Biochemist: What is the target, and where does the binder sit?

Structural biologist: It is a Knr4/Smi1-like domain-containing protein from Betaproteobacteria. The site combines a short helix, strand residues and several loops, some rich in acidic side chains.

Biochemist: The target sequence is: MAVLTFRRLGFSEAELEAQARAGNRFDKRTSVMYRSMYDMDNPPDEDIRSFESAMGKIPEDYKSFLKSNNGGIPSATLLKTKSNERVINALLALKAPPGFGDSIESHLNVYEGRIPSNTIPIASAGSGDLILLNIDPSKFGEVLYWDHNFESDDDDASDYFGNTEVVSDSFSAFLDKLTPDVG

The starting design, a 72-residue minibinder, is: MEERMTLDEGFELLADLVREDGIDKAKHSFTDNFLVIVLLREDGTPKIDIEFDIDDNGMATVRVRRRRRRRR

Folding the sequences together gives this model.
């Protein structure tokens, strides 16, 4: 793989028409949502600053990604972790219309209290798994795989976040680990 | 609780949870075939997570977990 690229989230007008021709019709509200997602500008500096005001400082390599990509589907989706092979579905958008699920805000909203403090969900993976970016100063920039299938049912368990494993020391290193799914 | 069931059965379970716990607030996220619904207490804190991992056959693996209040 020479260069990792990202397909924009949502659907263009042409893509919506292609979906309809293939028999995949969306209702009007859903079509507007996908079109609106596709038409989002990449996040301006003000939106990134607002995000940092709410969450804390984020690593510069991830910030650079967000300035150039409002999330996206990577051209290479296979990730080998220590415990397993994983599939990345999408890098999450910072800006998204209401109802769009592949956004940072949507994931923060529903995963509150289930993921480690001082982490940000940055990608969705197969079957409800997540890629998390650590913003704790002691581990700043570390990327974690959060495995949904091994999540604790007991909020008071001492290993409540034991369903995570380290993937890389930085966002850029995480992207470098992605390979094409040729299987 | 985790169980494979039809979508209709999963939605019946959701309706039962909403009715039994008197839920009038919720939030959700749906990505690919994975739906997360968080049923909320009156104060807006999470009470119940119910998740649907939906396959190509109209079945779902449904997981329910109850959330404790942290500040009781």
């Amino acid at each position: 793989m020479a260069v990792l690229t990202f397909r924009r989230l949502g659907f263009s007008e042409a893509e919506l028409e292609a979906q309809a021709r293939a028999g995949n019709r969306f209702d009007k509200r859903t079509s507007v949502m996908y079109r609106s997602m596709y038409d989002m500008d990449n996040p301006p500096d003000e939106d990134i600053r607002s995000f940092e005001s709410a969450m804390g400082k984020i690593p510069e390599d991830y910030k650079s990604f967000l300035k150039s990509n409002n999330g996206g589907i990577p051209s290479a989706t296979l990730l080998k972790t220590k415990s397993n092979e994983r599939v990345i579905n999408a890098l999450l958008a910072l800006k998204a219309p209401p109802g769009f699920g592949d956004s940072i805000e949507s994931h923060l909203n529903v995963y509150e209290g289930r993921i480690p403090s001082n982490t940000i969900p940055i990608a969705s993976a197969g079957s409800g798994d997540l890629i998390l970016l650590n913003i704790d100063p002691s581990k700043f920039g570390e990327v974690l795989y959060w495995d949904h299938n091994f999540e604790s049912d007991d909020d008071d368990a001492s290993d409540y976040f034991g369903n995570t494993e380290v993937v890389s020391d930085s966002f850029s290193a995480f992207l470098d680990k992605l390979t094409p799914d040729v299987g | 609780m985790e169980e494979r069931m039809t979508l209709d059965e999963g939605f019946e379970l959701l309706a039962d949870l909403v009715r039994e716990d008197g839920i009038d607030k919720a939030k959700h996220s749906f990505t690919d075939n994975f739906l997360v619904i968080v049923l909320l207490r009156e104060d807006g804190t999470p009470k119940i997570d119910i998740e649907f991992d939906i396959d190509d056959n109209g079945m779902a693996t449904v997981r329910v977990r109850r959330r404790r209040r942290r500040r009781r």

Structural biologist: Every structure and binding change here is a computational prediction, not an observation. Each round alters the parent, meaning the best binder so far.

Biochemist: Round 1 pairs His28Ser with Thr31Ser.

Structural biologist: Both sit in the binder's second strand. His28 grazes the target's Ser106 and Val110, while Thr31 rests against its Gly101 and Asp102. The pair ranks higher and becomes the parent. Ser28 remains peripheral, but Ser31 hydrogen-bonds to Asp102. A less hindered hydroxyl may suit that loop, though neither substitution is tested alone.

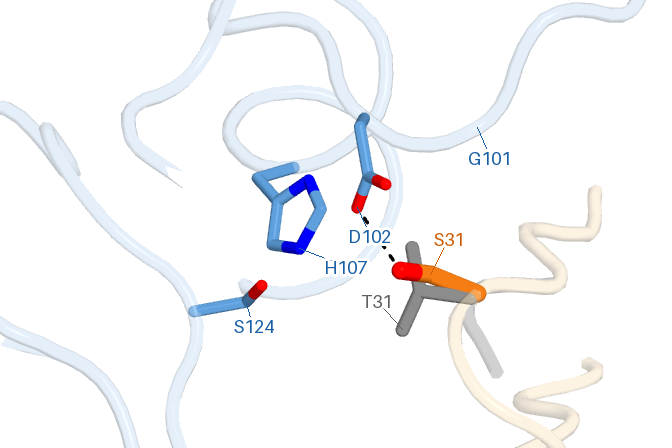
Thr31Ser near the target's Gly101 and Asp102, with the old side chain gray, the new one orange and target residues blue. In every panel, a dashed line is a polar contact in that particular model; some don't hold up in repeat predictions, and the text doesn't count them.

Biochemist: What about Asp32Leu with Asp53His?

Structural biologist: Asp32, in a loop, hydrogen-bonds to the target's Asn89, and Asp53, in strand four, to its Ser127. Computed binding goes down. Leu32 trades its bond for contact with the target's Phe26. His53 still bonds to Ser127 and reaches the target's His148, but the binder's Phe34 loses both, suggesting crowding.

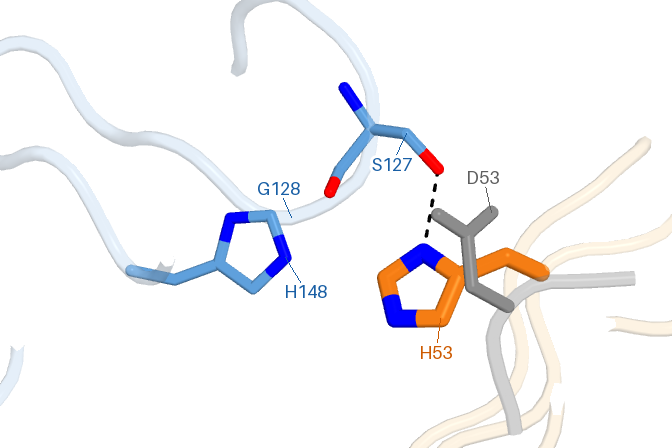
Asp53His beside the target's Ser127, Gly128 and His148.

Biochemist: And Arg65Lys?

Structural biologist: Arg65, in strand five, forms a salt bridge with the target's Glu151 and a hydrogen bond to its Ser152 backbone. The variant ranks about level, so arginine stays. Lysine keeps both interactions, which suggests either positive side chain serves this acidic loop.

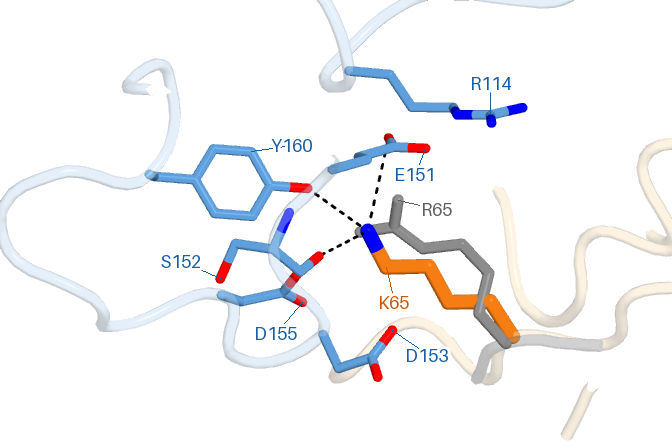
Arg65Lys with the target's Glu151, Ser152 and Asp153.

Biochemist: Round 4 combines Ser28Pro and Arg67Leu.

Structural biologist: Ser28 only skims the target's helix. Arg67, in strand five, bonds to the target's Glu112 backbone and lies against its Arg114. The pair scores far below the parent, and no reliable pose emerges. Proline could disrupt the strand, and leucine's side chain cannot hydrogen-bond, so either may contribute.

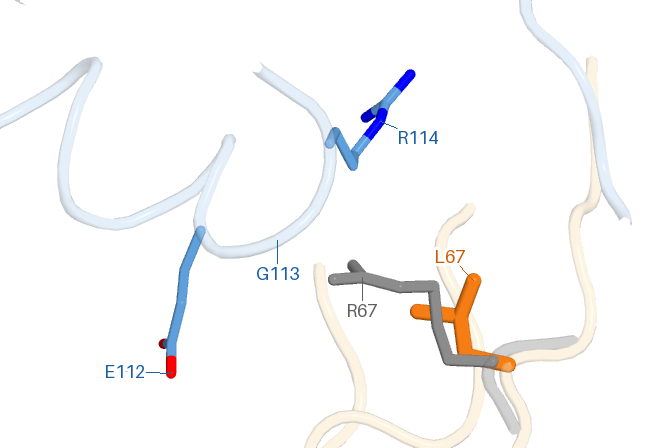
Arg67Leu, laid onto the parent's pose, near the target's Glu112 and Arg114.

Biochemist: How do Lys27Gln and Arg68His fare?

Structural biologist: Lys27, in strand two, bonds to the target's Asn109 backbone and pairs with its Glu112. Arg68, in the tail, brushes the target's Asp155 and Asp156. This variant is predicted to bind worse. Gln27 merely leans on Asn109, and His68 hardly reaches Asp155. Removing positive charge near acidic residues is a plausible cause.

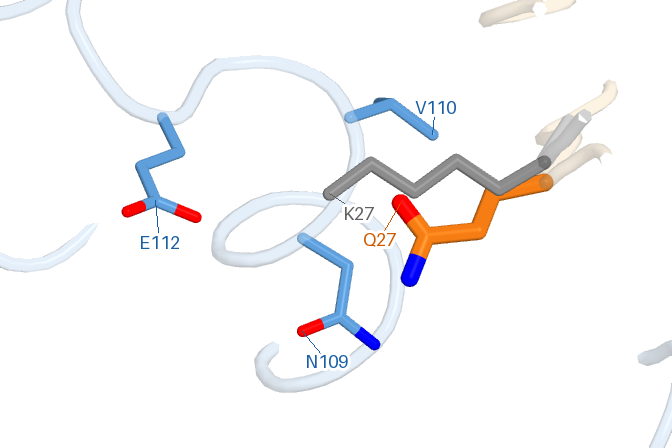
Lys27Gln beside the target's Asn109, Val110 and Glu112.

Biochemist: What does Glu51Asp do?

Structural biologist: Glu51, in strand four, pairs with the target's Arg114 and bonds to its His148, but lies near its like-charged Glu151. The substitution is predicted to stabilize the complex and is carried forward. Asp51 keeps the salt bridge, loses His148 and remains near Glu151. The shorter acid may fit more comfortably, but the contacts don't clearly explain the gain.

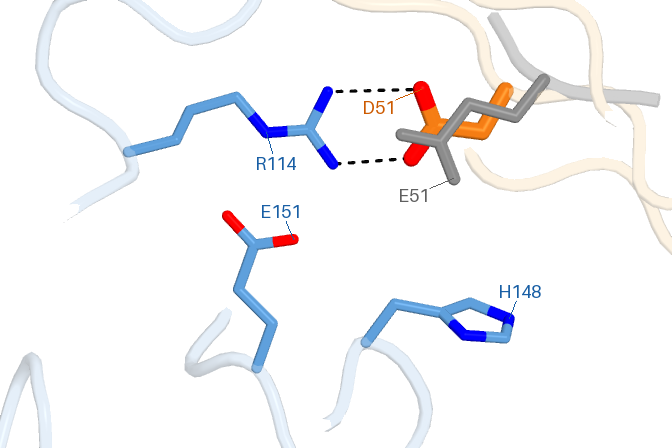
Glu51Asp among the target's Arg114, His148 and Glu151.

Biochemist: Round 7 is Lys27Ser.

Structural biologist: The parent's lysine still engages the target's Asn109 and Glu112. The variant ranks lower. Serine hydrogen-bonds to Asn109 but cannot form the salt bridge. Glutamine lacked it too, so the charge probably matters.

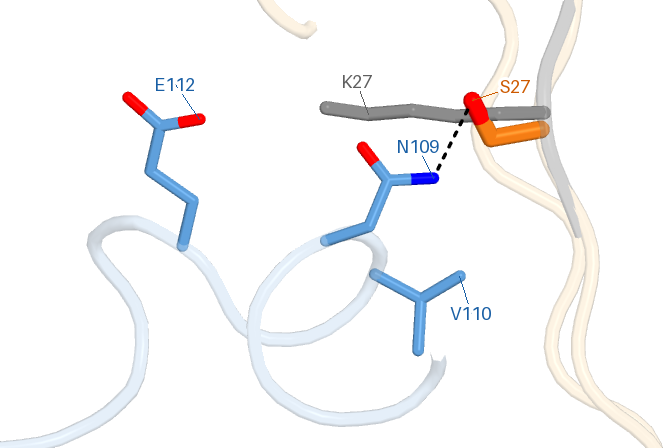
Lys27Ser near the target's Asn109 and Glu112.

Biochemist: And Arg67Tyr?

Structural biologist: Arg67 bonds to the target's Glu112 backbone and lies along its Arg114 despite their like charges. Computed binding drops. Tyrosine makes only glancing contact with those residues and the target's Asp155. Arginine's flexible reach to the backbone apparently outweighs any repulsion.

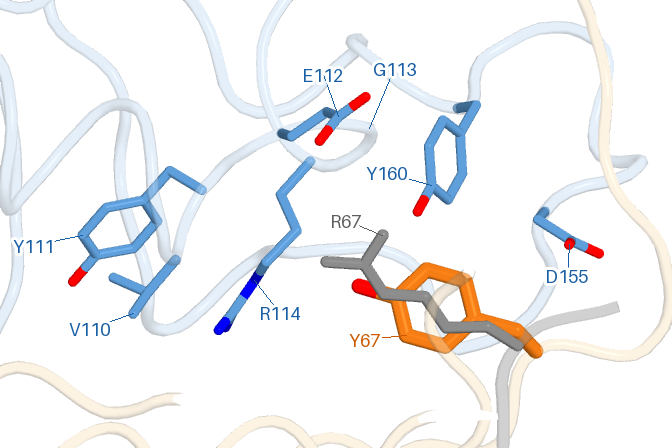
Arg67Tyr with the target's Glu112, Arg114 and Asp155.

Biochemist: What happens with Ser29Asn?

Structural biologist: Ser29, in strand two, bonds to the target's Ser106 and touches its Val110. Asparagine is predicted to bind better, giving a new parent. It retains those contacts and adds a hydrogen bond to the target's Gly101 backbone. The longer amide seems able to bridge helix and loop.

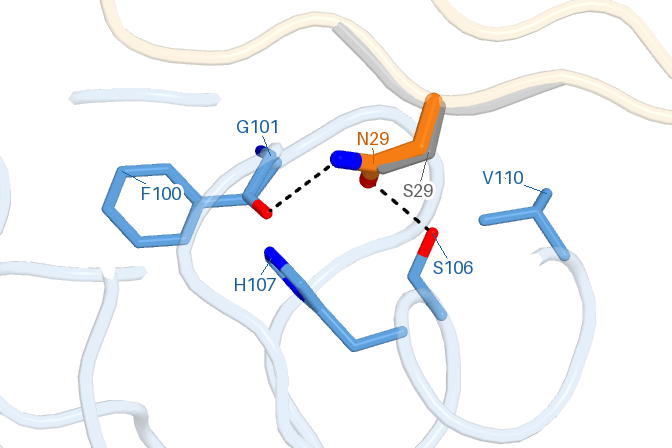
Ser29Asn among the target's Gly101, Ser106 and Val110.

Biochemist: Next door, Phe30Tyr?

Structural biologist: Phe30 scarcely touches the target's Gly101. The ranking is essentially unchanged, and phenylalanine stays. Tyrosine is equally peripheral, with no evident target partner for its hydroxyl.

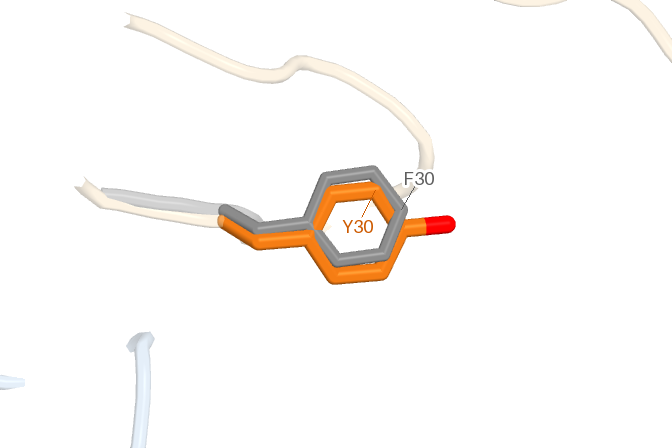
Phe30Tyr, with no target residue close enough to draw.

Biochemist: Round 11 brings Phe34Gln and Asp51Pro.

Structural biologist: Phe34, in strand three, lies against the target's Ser127, Gly128 and His148, while Asp51 pairs with its Arg114. Together the substitutions are predicted to destabilize the complex sharply. Gln34 barely reaches the surface, and Pro51 has no lasting target contact. Lost ring packing, the lost salt bridge and a strand distorted by proline could all contribute.

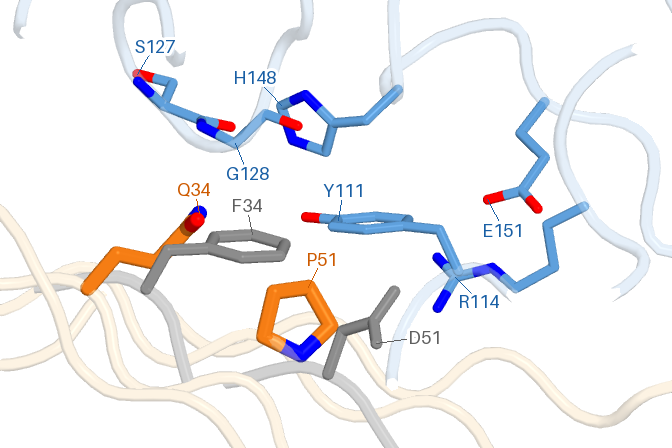
Phe34Gln and Asp51Pro with the target's Arg114, Ser127, Gly128 and His148.

Biochemist: What of Val36Ile with Pro46Lys?

Structural biologist: Val36, in strand three, nestles against the target's Val110 and Tyr111. Pro46, in a loop, grazes its Glu112. The pair scores below the parent. Ile36 keeps the same partners and Lys46 gains a salt bridge to Glu112, but the binder's Lys27 loses its bonds to the target's Asn109. The lysines may compete, or isoleucine may be too bulky.

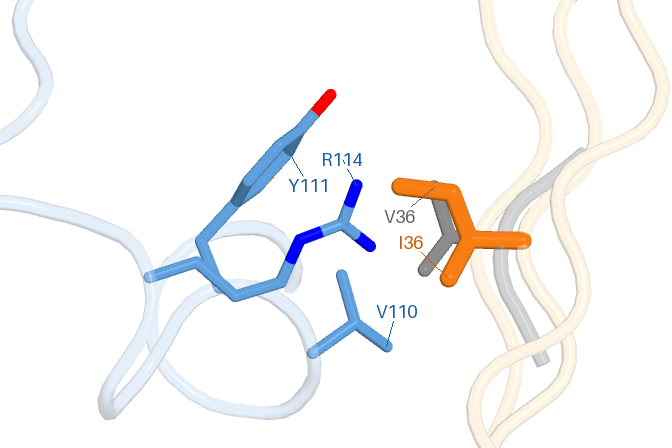
Val36Ile beside the target's Val110 and Tyr111.

Biochemist: And Ser28Pro with Phe34Lys?

Structural biologist: Ser28 is marginal to the interface, whereas Phe34 covers the target's Ser127, Gly128 and His148. Computed binding falls steeply. Pro28 stays marginal, while Lys34 gives up the packing and brings positive charge near the target's Arg114. That looks costly, but Pro28 also appeared in round 4's large drop, so the cause is unresolved.

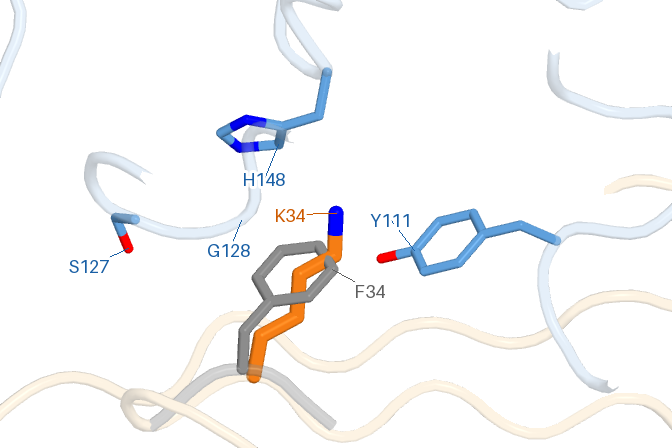
Phe34Lys near the target's Ser127, Gly128 and His148.

Biochemist: Round 14 is Thr61Ile.

Structural biologist: Thr61, in strand five, has no steady contact with the target. The variant scores on a par with the parent and is not kept. Isoleucine makes no lasting contact either, which probably explains the indifference.

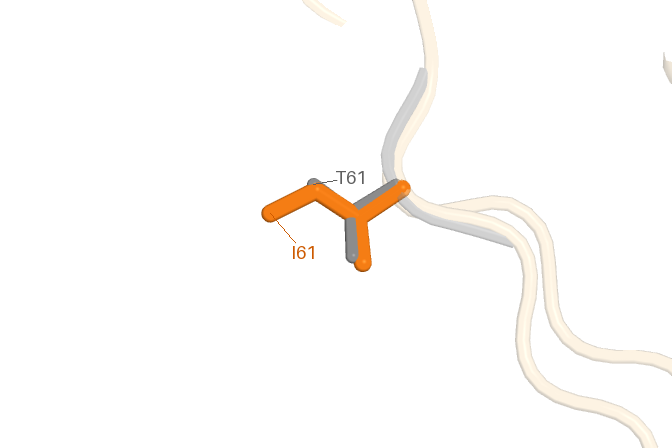
Thr61Ile, with no target residue within drawing range.

Biochemist: How about Asn29Met plus Val36Phe?

Structural biologist: Asn29 bonds to the target's Gly101 and Ser106, and Val36 meets its Val110 and Tyr111. The combination ranks far lower. Met29 touches more of the helix but forms no hydrogen bonds, while Phe36 presses a larger group against the same partners. Extra bulk seems a poor exchange for polar fit, though the two effects can't be separated.

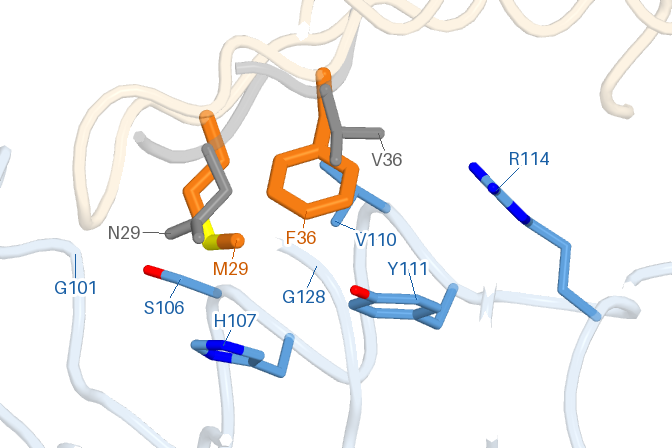
Asn29Met and Val36Phe with the target's Gly101, Ser106, Val110 and Tyr111.

Biochemist: And Asp55Glu?

Structural biologist: Asp55, in strand four, has no persistent target partner. Computed binding holds about steady, so the parent stands. The longer glutamate finds no partner either.

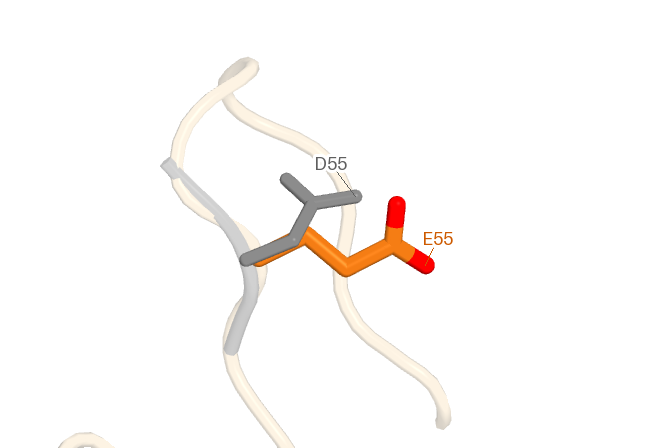
Asp55Glu, with no target residue near enough to show.

Biochemist: Which design comes out best overall?

Structural biologist: The round 9 parent, carrying His28Ser, Ser29Asn, Thr31Ser and Glu51Asp. It ranks far above the start, with a confidently predicted interface.

Its sequence is: MEERMTLDEGFELLADLVREDGIDKAKSNFSDNFLVIVLLREDGTPKIDIDFDIDDNGMATVRVRRRRRRRR

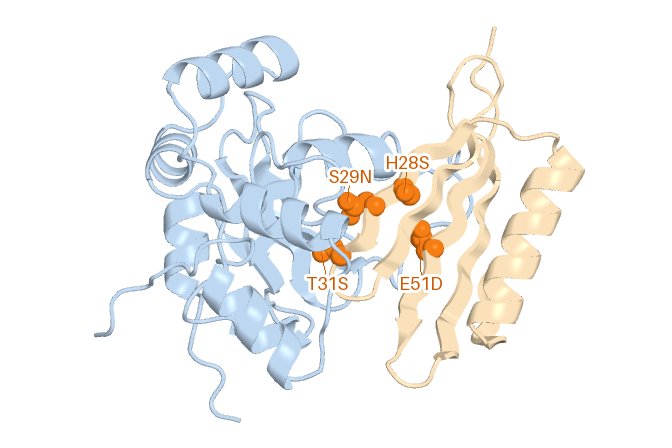
The final complex, with the target pale blue, the binder pale orange and side chains that differ from the start as orange spheres.

Biochemist: So what does this target want from a binder?

Structural biologist: The predictions favor a sheet with compact polar side chains facing the target's Gly101, Asp102 and Ser106: asparagine at binder position 29 and, less certainly, serine at 31. They favor lysine at 27 for the target's Glu112, a short acid at 51 for its Arg114, arginine or lysine at 65 for its Glu151, and arginine at 67 for its Glu112 backbone. Binder positions 30, 55 and 61 tolerate the substitutions tried.

On evidence from paired substitutions only, they also favor keeping the binder's Phe34 and Asp53 by the target's Ser127, and a small hydrophobic residue at 36 against its Val110. They argue against proline in these strands, extra bulk against the helix, and removing the positive charge at 27 or 67.